Fitting a minibinder to a Micrococcales response regulator

How does a protein grip a helix that offers few side chains to hold? The site on this target, a response regulator from Micrococcales, centres on a helix where two glycines and an alanine lie among larger hydrophobic residues. Acidic side chains surround it, so the surface combines exposed backbone, greasy patches and negative charge.

The target sequence, which may be one domain of the protein, is: MIRMLLADDHEGIRLGVRALVDAEPDLELVGMATTGEDAVQLAGTEDPDVVLIDLSMPGRGGLWALAEIRRARPWTRLVVLTSDGRAATLRAAVAAGADRCVRKDEEVEELLLAVRGAAPTPR

The starting design, a helical minibinder of 66 residues, is: MSEKERIEAEQRKKIEEMRRELLKEYDTADPYTKELIEEVMKVEDYGFAEFLYKVAMMYIRRAKNQ

A model of the two together, with the target as the first chain:
Amino acid sequence: MIRMLLADDHEGIRLGVRALVDAEPDLELVGMATTGEDAVQLAGTEDPDVVLIDLSMPGRGGLWALAEIRRARPWTRLVVLTSDGRAATLRAAVAAGADRCVRKDEEVEELLLAVRGAAPTPR
Amino acid sequence: MSEKERIEAEQRKKIEEMRRELLKEYDTADPYTKELIEEVMKVEDYGFAEFLYKVAMMYIRRAKNQ
Repeated sequence: MIRMLLADDHEGIRLGVRALVDAEPDLELVGMATTGEDAVQLAGTEDPDVVLIDLSMPGRGGLWALAEIRRARPWTRLVVLTSDGRAATLRAAVAAGADRCVRKDEEVEELLLAVRGAAPTPR
Repeated sequence: MSEKERIEAEQRKKIEEMRRELLKEYDTADPYTKELIEEVMKVEDYGFAEFLYKVAMMYIRRAKNQ
């Protein structure tokens, strides 16, 4: 059972990720955060295997939360789910500690591979 | 027409196509998939609509293949 935390402030994304996790027998959603600060707190209390995080959250934001979670939890898999595919954004995510970035416009199977720690589908 | 206006028009057309496709599946979809379809009908942001559409279609296809 892969224990997953979602950090995204958009209700539609939270609904979609909940539905995805409920349908996948190896995934469990242990919490949902709507701010970077809540994501850091929930990562500490829930001890997830993977954090799926959006970069555009209010407050200190997703990059700050990524860096805080990575610093505290070098073993946790950090997956960025983003609508922004610009190279600078992706580089900033990797620099902050992301293991993988998945665009929201990619196939849902790529998100599942990232959450499961598997390699991307070959092109 | 500006490039921005052309992109927005294309995105609106794609959202309407997604909605039409999902409505064909609505009556036979399971409760979670129905909820996703209903959300696609409300969401105006293209990226979020497309994400929800892809999740809904994945489960519709799985249900038909199993």

Every structure and binding outcome here comes from computation, not measurement. Each variant is made from the best design so far, called the baseline, and compared with it.

Introduced into the starting design, p.Phe48Val is a large improvement in predicted binding. With phenylalanine at this position in its third helix, the binder has no reliable placement on the target. With valine it settles, and Val48 rests against target His10, Gly12 and Ile13. The ring was probably too bulky to let the helices approach closely. This variant becomes the baseline.

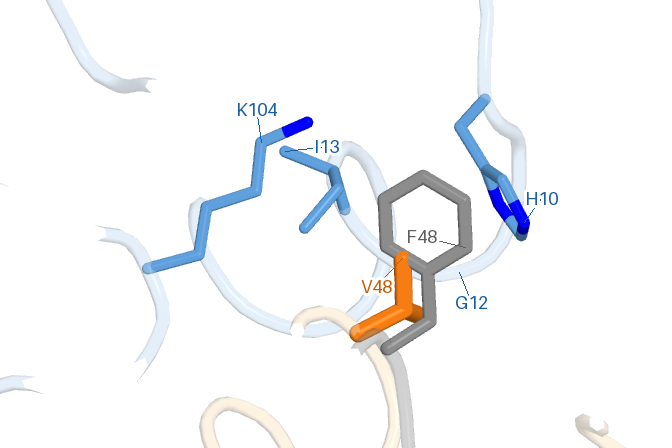
The p.Phe48Val site, with the old side chain in gray, the new one in orange, and target His10, Gly12, Ile13 and Lys104 in blue. The close-ups each come from a single predicted structure, whose polar contacts are dashed; the text follows the consensus of the predictions, so the two can differ.

The mutation p.Leu52Tyr is a large predicted regression from the baseline. Binder Leu52, one turn along from Val48, lies on target Gly12, whereas the tyrosine version cannot be placed with confidence. Glycine lets a partner come right up to the backbone, which may leave little room for a rigid ring. Leucine stays.

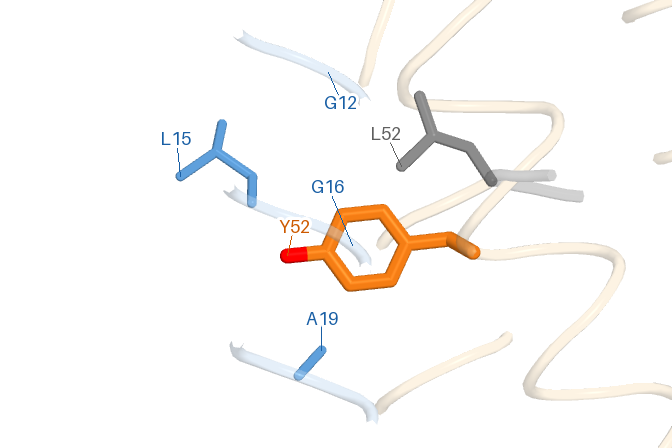
The p.Leu52Tyr site beside target Gly12, Leu15, Gly16 and Ala19.

The variant combining p.Val48Leu and p.Phe51Gln is predicted to perform far worse than the baseline. Binder Phe51 normally covers a hydrophobic patch formed by target Ile13, Gly16, Val17 and Leu111, and here no dependable complex emerges. A polar amide would suit that patch poorly, and leucine may crowd position 48, but the effects cannot be separated. Neither mutation is kept.

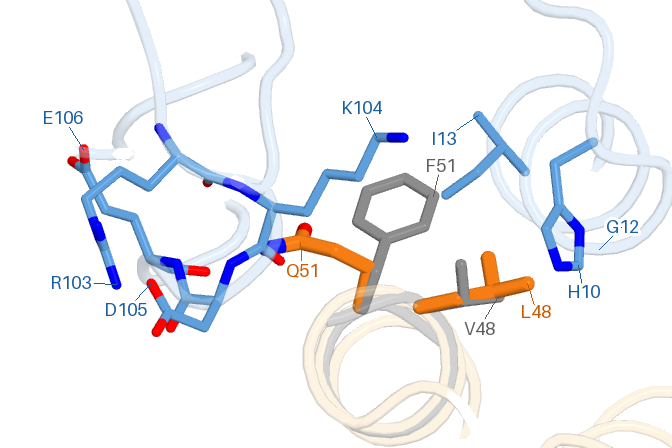
The p.Val48Leu and p.Phe51Gln variant laid onto the baseline's pose, near target His10, Gly12, Ile13 and Lys104.

Together, p.Glu50Asn and p.Met58Val are a neutral change for predicted binding. Asparagine keeps binder position 50 against target Asp105 while removing a like charge. Meanwhile, Met58's contact with target Leu20 gives way to a valine that only grazes Ala23. A gain and a loss may cancel, or both may be unimportant. The baseline stands.

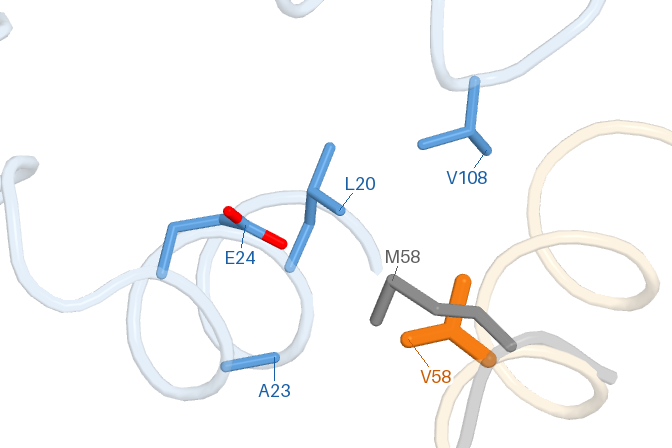
The p.Met58Val site with target Leu20, Ala23, Glu24 and Val108.

With p.Lys54Asn, predicted binding is essentially unchanged. Binder Lys54 leans on target Glu106 and forms a salt bridge with Glu107, while asparagine instead hydrogen bonds to the Glu106 backbone. The charge pair seems replaceable, as salt bridges exposed to water often are. The baseline keeps lysine.

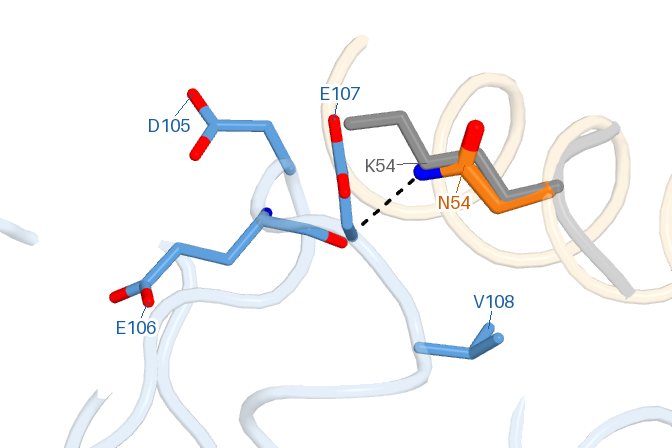
The p.Lys54Asn site beside target Asp105, Glu106, Glu107 and Val108.

The variant carrying p.Glu50Tyr and p.Val55Ile is predicted to perform on par with the baseline. Tyr50 still meets target Asp105, and binder position 55 shifts from target Ala19 and Leu20 to Gly16 and Ala19. Elsewhere, binder Glu39 reaches target Gly12 and Phe51 reaches target Leu81, while Lys54 comes off target Glu106. The interface appears to absorb the extra bulk without profiting, and neither mutation is adopted.

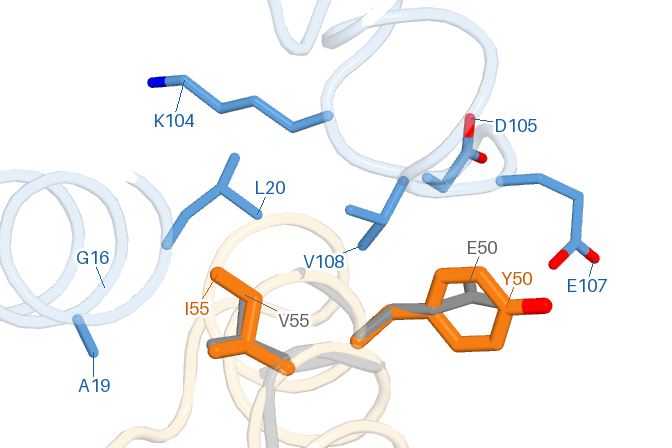
The p.Glu50Tyr and p.Val55Ile sites with target Gly16, Ala19, Leu20 and Asp105.

Introduced into this binder, p.Tyr59His is a setback for predicted binding. Both side chains hydrogen bond to the backbone of target Ala19, but only tyrosine also lies across Ala19 and Ala23. A new contact between binder Glu39 and target Gly12 does not make up the difference. Covering those alanines seems to matter beyond the hydrogen bond, and tyrosine remains.

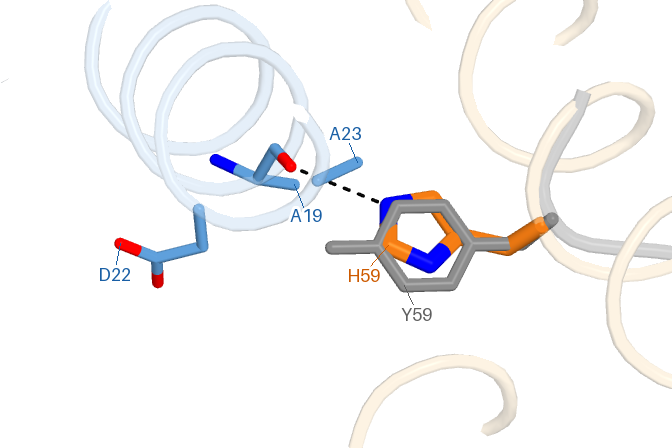
The p.Tyr59His site beside target Ala19, Asp22 and Ala23.

The mutation p.Val43His is a predicted regression from the baseline. Val43, in the loop between the binder's second and third helices, only brushes target His10, and histidine touches Gly12 just as lightly. These contacts do not explain the loss. Valine is retained.

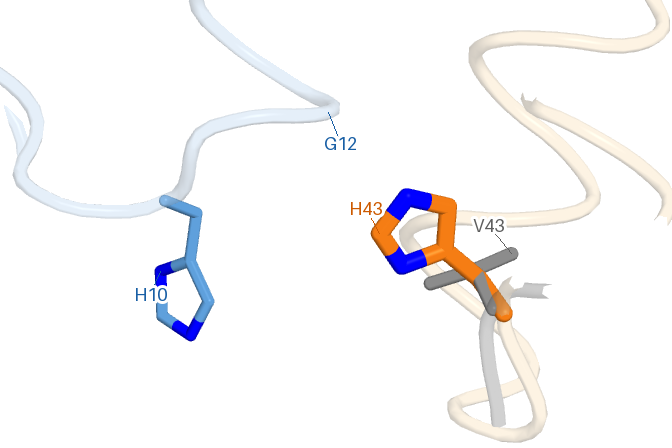
The p.Val43His site near target His10 and Gly12.

The variant with p.Glu39Met and p.Glu50Ser is predicted to perform better than the baseline. Both binder glutamates sit near target acids: Glu39, in the second helix, by Glu11, and Glu50 by Asp105. Met39 keeps the old contact with target Leu15 and adds packing against Glu11 and Gly12, while Ser50 stays on Asp105. Binder Tyr46 also reaches Asp105, although Lys54 loses its salt bridge.

Less repulsion and more nonpolar contact are plausible causes. Earlier variants that removed the charge at position 50 were neutral, but each carried a second mutation, so neither change here can take sole credit. Both enter the new baseline.

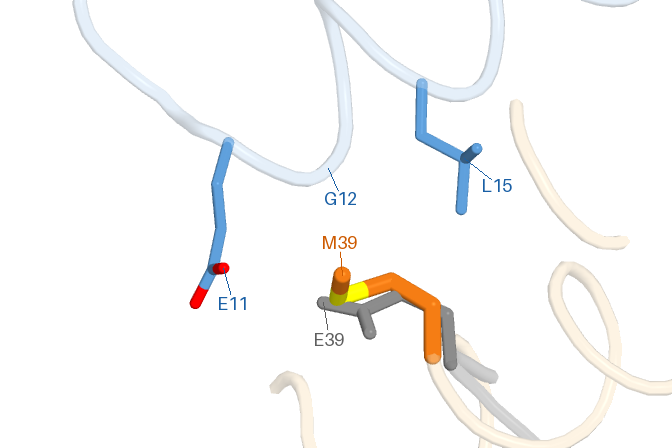
The p.Glu39Met site with target Glu11, Gly12 and Leu15.

In this new baseline, p.Leu36Ala is a setback for predicted binding. Leu36 reaches from the binder's second helix to target Leu15 and Ala19. Alanine scarcely reaches Leu15, and binder Met39 loses that contact too. The longer side chain probably holds a small hydrophobic cluster together, and it stays.

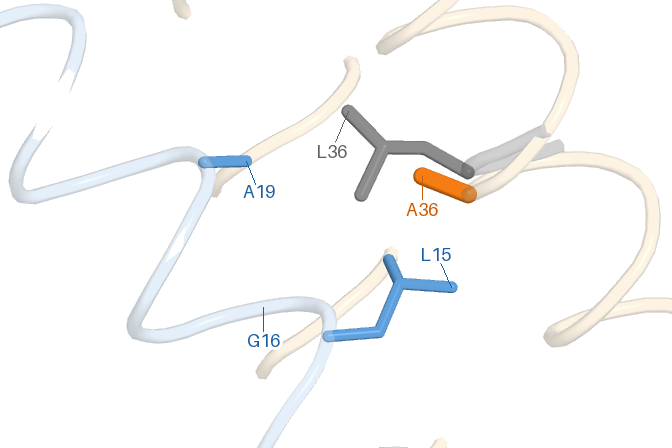
The p.Leu36Ala site beside target Leu15, Gly16 and Ala19.

Pairing p.Leu52His with p.Lys54Arg gives a large predicted regression. His52 hydrogen bonds to the backbone of target Gly12 and Gly16 and touches Leu15, and Arg54 restores the salt bridge to target Glu107. However, binder Glu35 and Leu36 come away from target Leu15, and Met39 from target Glu11. The new polar bonds apparently cannot pay for a loosened second helix, though the pair does not isolate the cause. Both mutations are dropped.

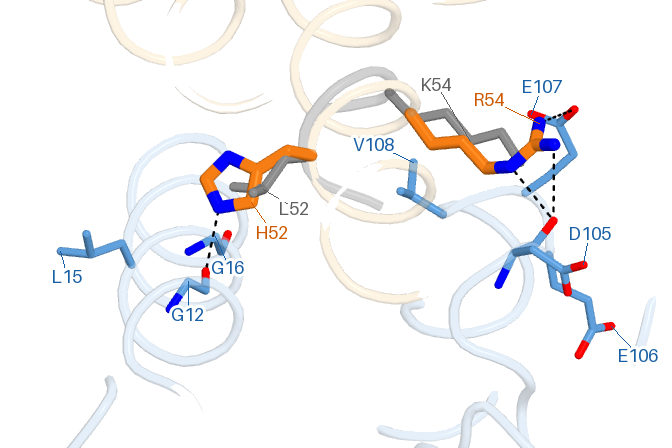
The p.Leu52His and p.Lys54Arg sites with target Gly12, Leu15, Gly16, Asp105 and Glu107.

The variant combining p.Leu52Ser and p.Val55Gly is predicted to perform far worse than the baseline. Ser52 still touches target Gly12, but Gly55 only skims Gly16 and Ala19, where valine sat against Ala19. Binder Tyr32 loses its packing on target Ala19 and its hydrogen bond to Asp22, and Glu35 leaves target Leu15. New contacts from binder Asp45 to target Ser83, and Phe51 to Leu81, do not compensate. The two truncations likely hollow out the interface, and glycine may also destabilize the helix. Neither is kept.

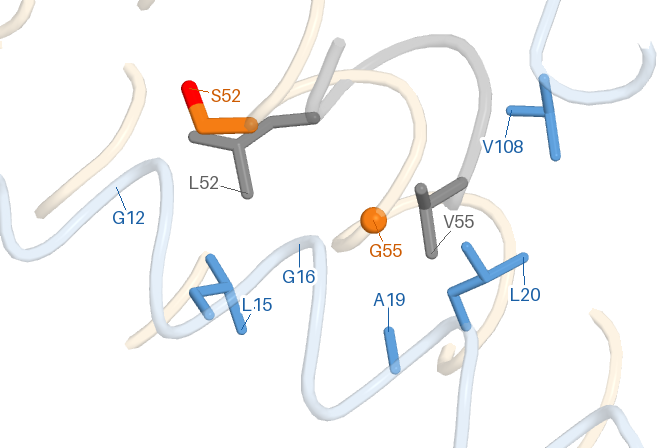
The p.Leu52Ser and p.Val55Gly sites with target Gly12, Leu15, Gly16, Ala19 and Leu20.

Introduced alone, p.Glu35Thr is a neutral change for predicted binding. Either side chain rests on target Leu15 from the binder's second helix, which suggests that this contact needs a little carbon surface and no particular charge. The baseline keeps glutamate.

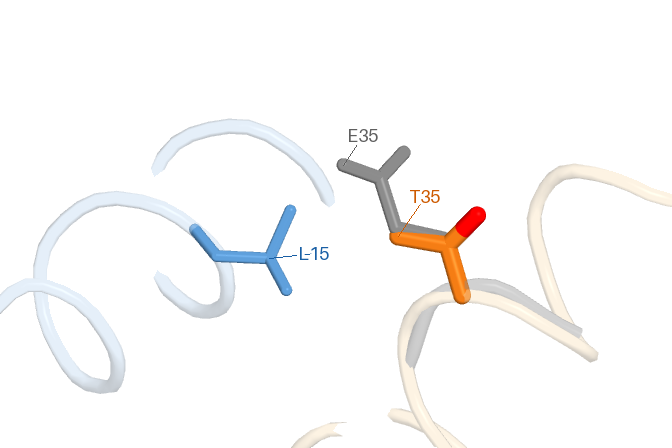
The p.Glu35Thr site beside target Leu15.

The mutation p.Leu52Gln is a predicted regression from the baseline. Glutamine keeps leucine's contact with target Gly12 and adds a hydrogen bond to its backbone. Binder Lys54 also gains packing on target Asp105 and a salt bridge to Glu107. Yet the second helix loses the same contacts with target Leu15 and Glu11 as in the His52 variant, so a change at position 52 alone can disturb them. Leucine stays.

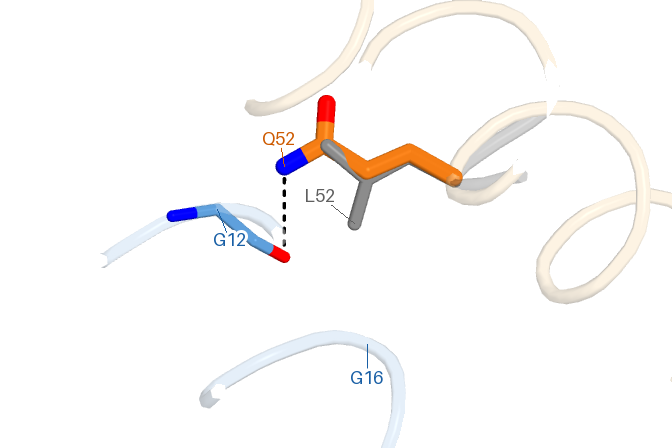
The p.Leu52Gln site near target Gly12 and Gly16.

The variant with p.Tyr46Arg and p.Phe51Asn is predicted to perform far worse than the baseline. Beforehand, binder Tyr46 lies on target Asp105 and Phe51 fills the hydrophobic patch. Afterwards, no trustworthy arrangement is found. Both variants with a polar amide at position 51 end this way, which suggests a need for nonpolar bulk there, though each includes another mutation. The baseline stands.

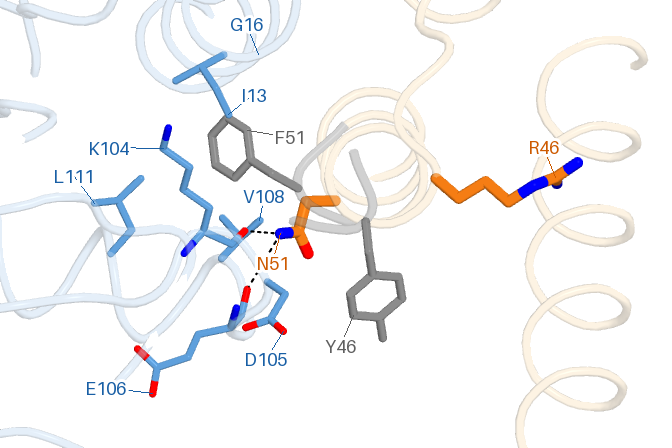
The p.Tyr46Arg and p.Phe51Asn sites with target Ile13, Gly16, Asp105 and Leu111.

Together, p.Met39Tyr and p.Ser50Gly are a setback for predicted binding. Tyr39 keeps methionine's contacts and adds hydrogen bonds to target Glu11 and the Gly12 backbone. Gly50, however, gives up serine's contact with target Asp105, and binder Tyr46 loses it too. The cost could come from those losses, from glycine's flexibility within a helix, or from fitting in the ring. Neither mutation is carried forward.

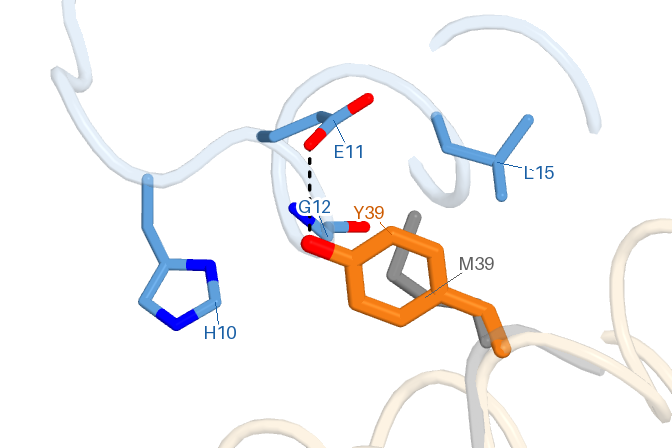
The p.Met39Tyr site beside target His10, Glu11, Gly12 and Leu15.

With p.Leu52Val, predicted binding is about the same as the baseline's. Valine sits on target Gly12 as leucine does, and binder Val43 settles against target His10. A somewhat smaller side chain seems acceptable here if it remains aliphatic. With no clear gain, leucine is retained.

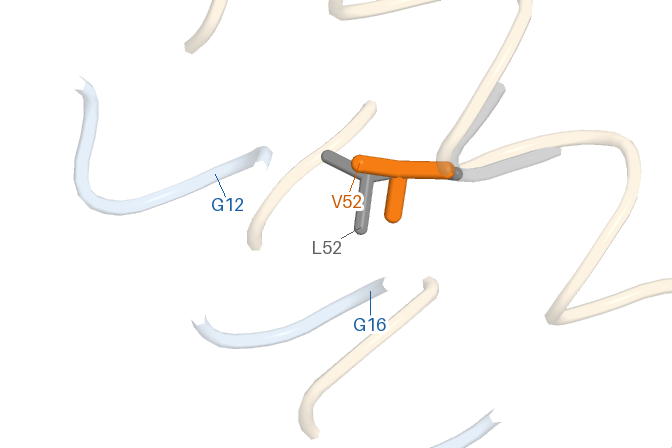
The p.Leu52Val site near target Gly12 and Gly16.

The p.Leu52Arg variant is predicted to perform far worse than the baseline. Arginine hydrogen bonds to the backbone of target Gly12 and extends over Gly16, but binder Glu35 and Leu36 again lose target Leu15, and Met39 loses target Glu11. A long, charged side chain is costly to bury and may wedge the second helix away. It is not adopted.

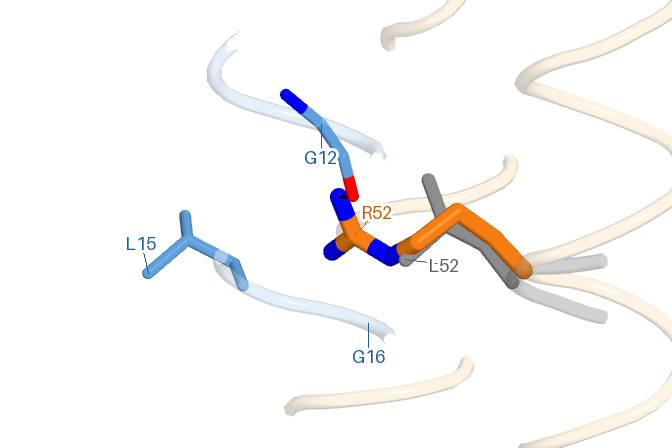
The p.Leu52Arg site with target Gly12, Leu15 and Gly16.

Introduced into this binder, p.Arg62Glu is a neutral change for predicted binding. Arg62, near the end of the third helix, hydrogen bonds to the backbone of target Ala23 and pairs with Glu24. Glutamate makes no lasting contact, while binder Val43 gains one with target His10. Tolerance of a full charge reversal suggests that this edge contributes little. The baseline keeps arginine.

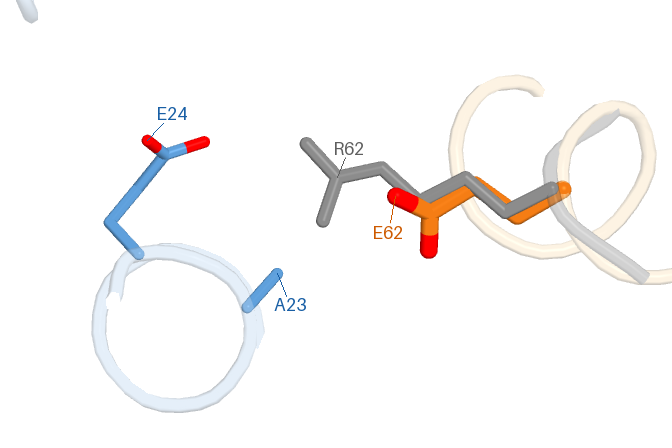
The p.Arg62Glu site beside target Ala23 and Glu24.

The best design overall carries p.Glu39Met, p.Phe48Val and p.Glu50Ser. Its interface is modelled with confidence, and its predicted binding is far better than that of the starting design.

Its sequence is: MSEKERIEAEQRKKIEEMRRELLKEYDTADPYTKELIEMVMKVEDYGVASFLYKVAMMYIRRAKNQ

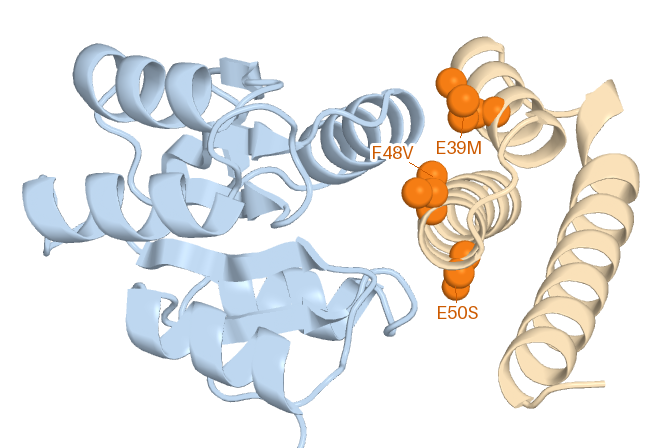
The whole final complex, with the target in pale blue, the binder in pale orange, and side chains that differ from the start as orange spheres.

For this target, the predictions favor a close, nonpolar fit along the glycine-bearing helix. On the binder's third helix, that means a compact valine at 48 and leucine or valine at 52, both against target Gly12, and tyrosine at 59 over target Ala19 and Ala23. Paired mutations also support phenylalanine at 51 in the hydrophobic patch and valine or isoleucine at 55. On the second helix, leucine at 36 covers target Leu15. Near the target's acids, uncharged methionine at 39 and serine at 50 are favored as a pair over glutamates, while binder positions 35, 54 and 62 accept the single substitutions tried.

The predictions argue against aromatic rings at binder positions 48 and 52, polar or charged side chains at 52 and probably 51, and trimming contact residues to alanine or glycine. Above all, they favor keeping both binder helices packed on the target over adding hydrogen bonds or salt bridges at the expense of that packing.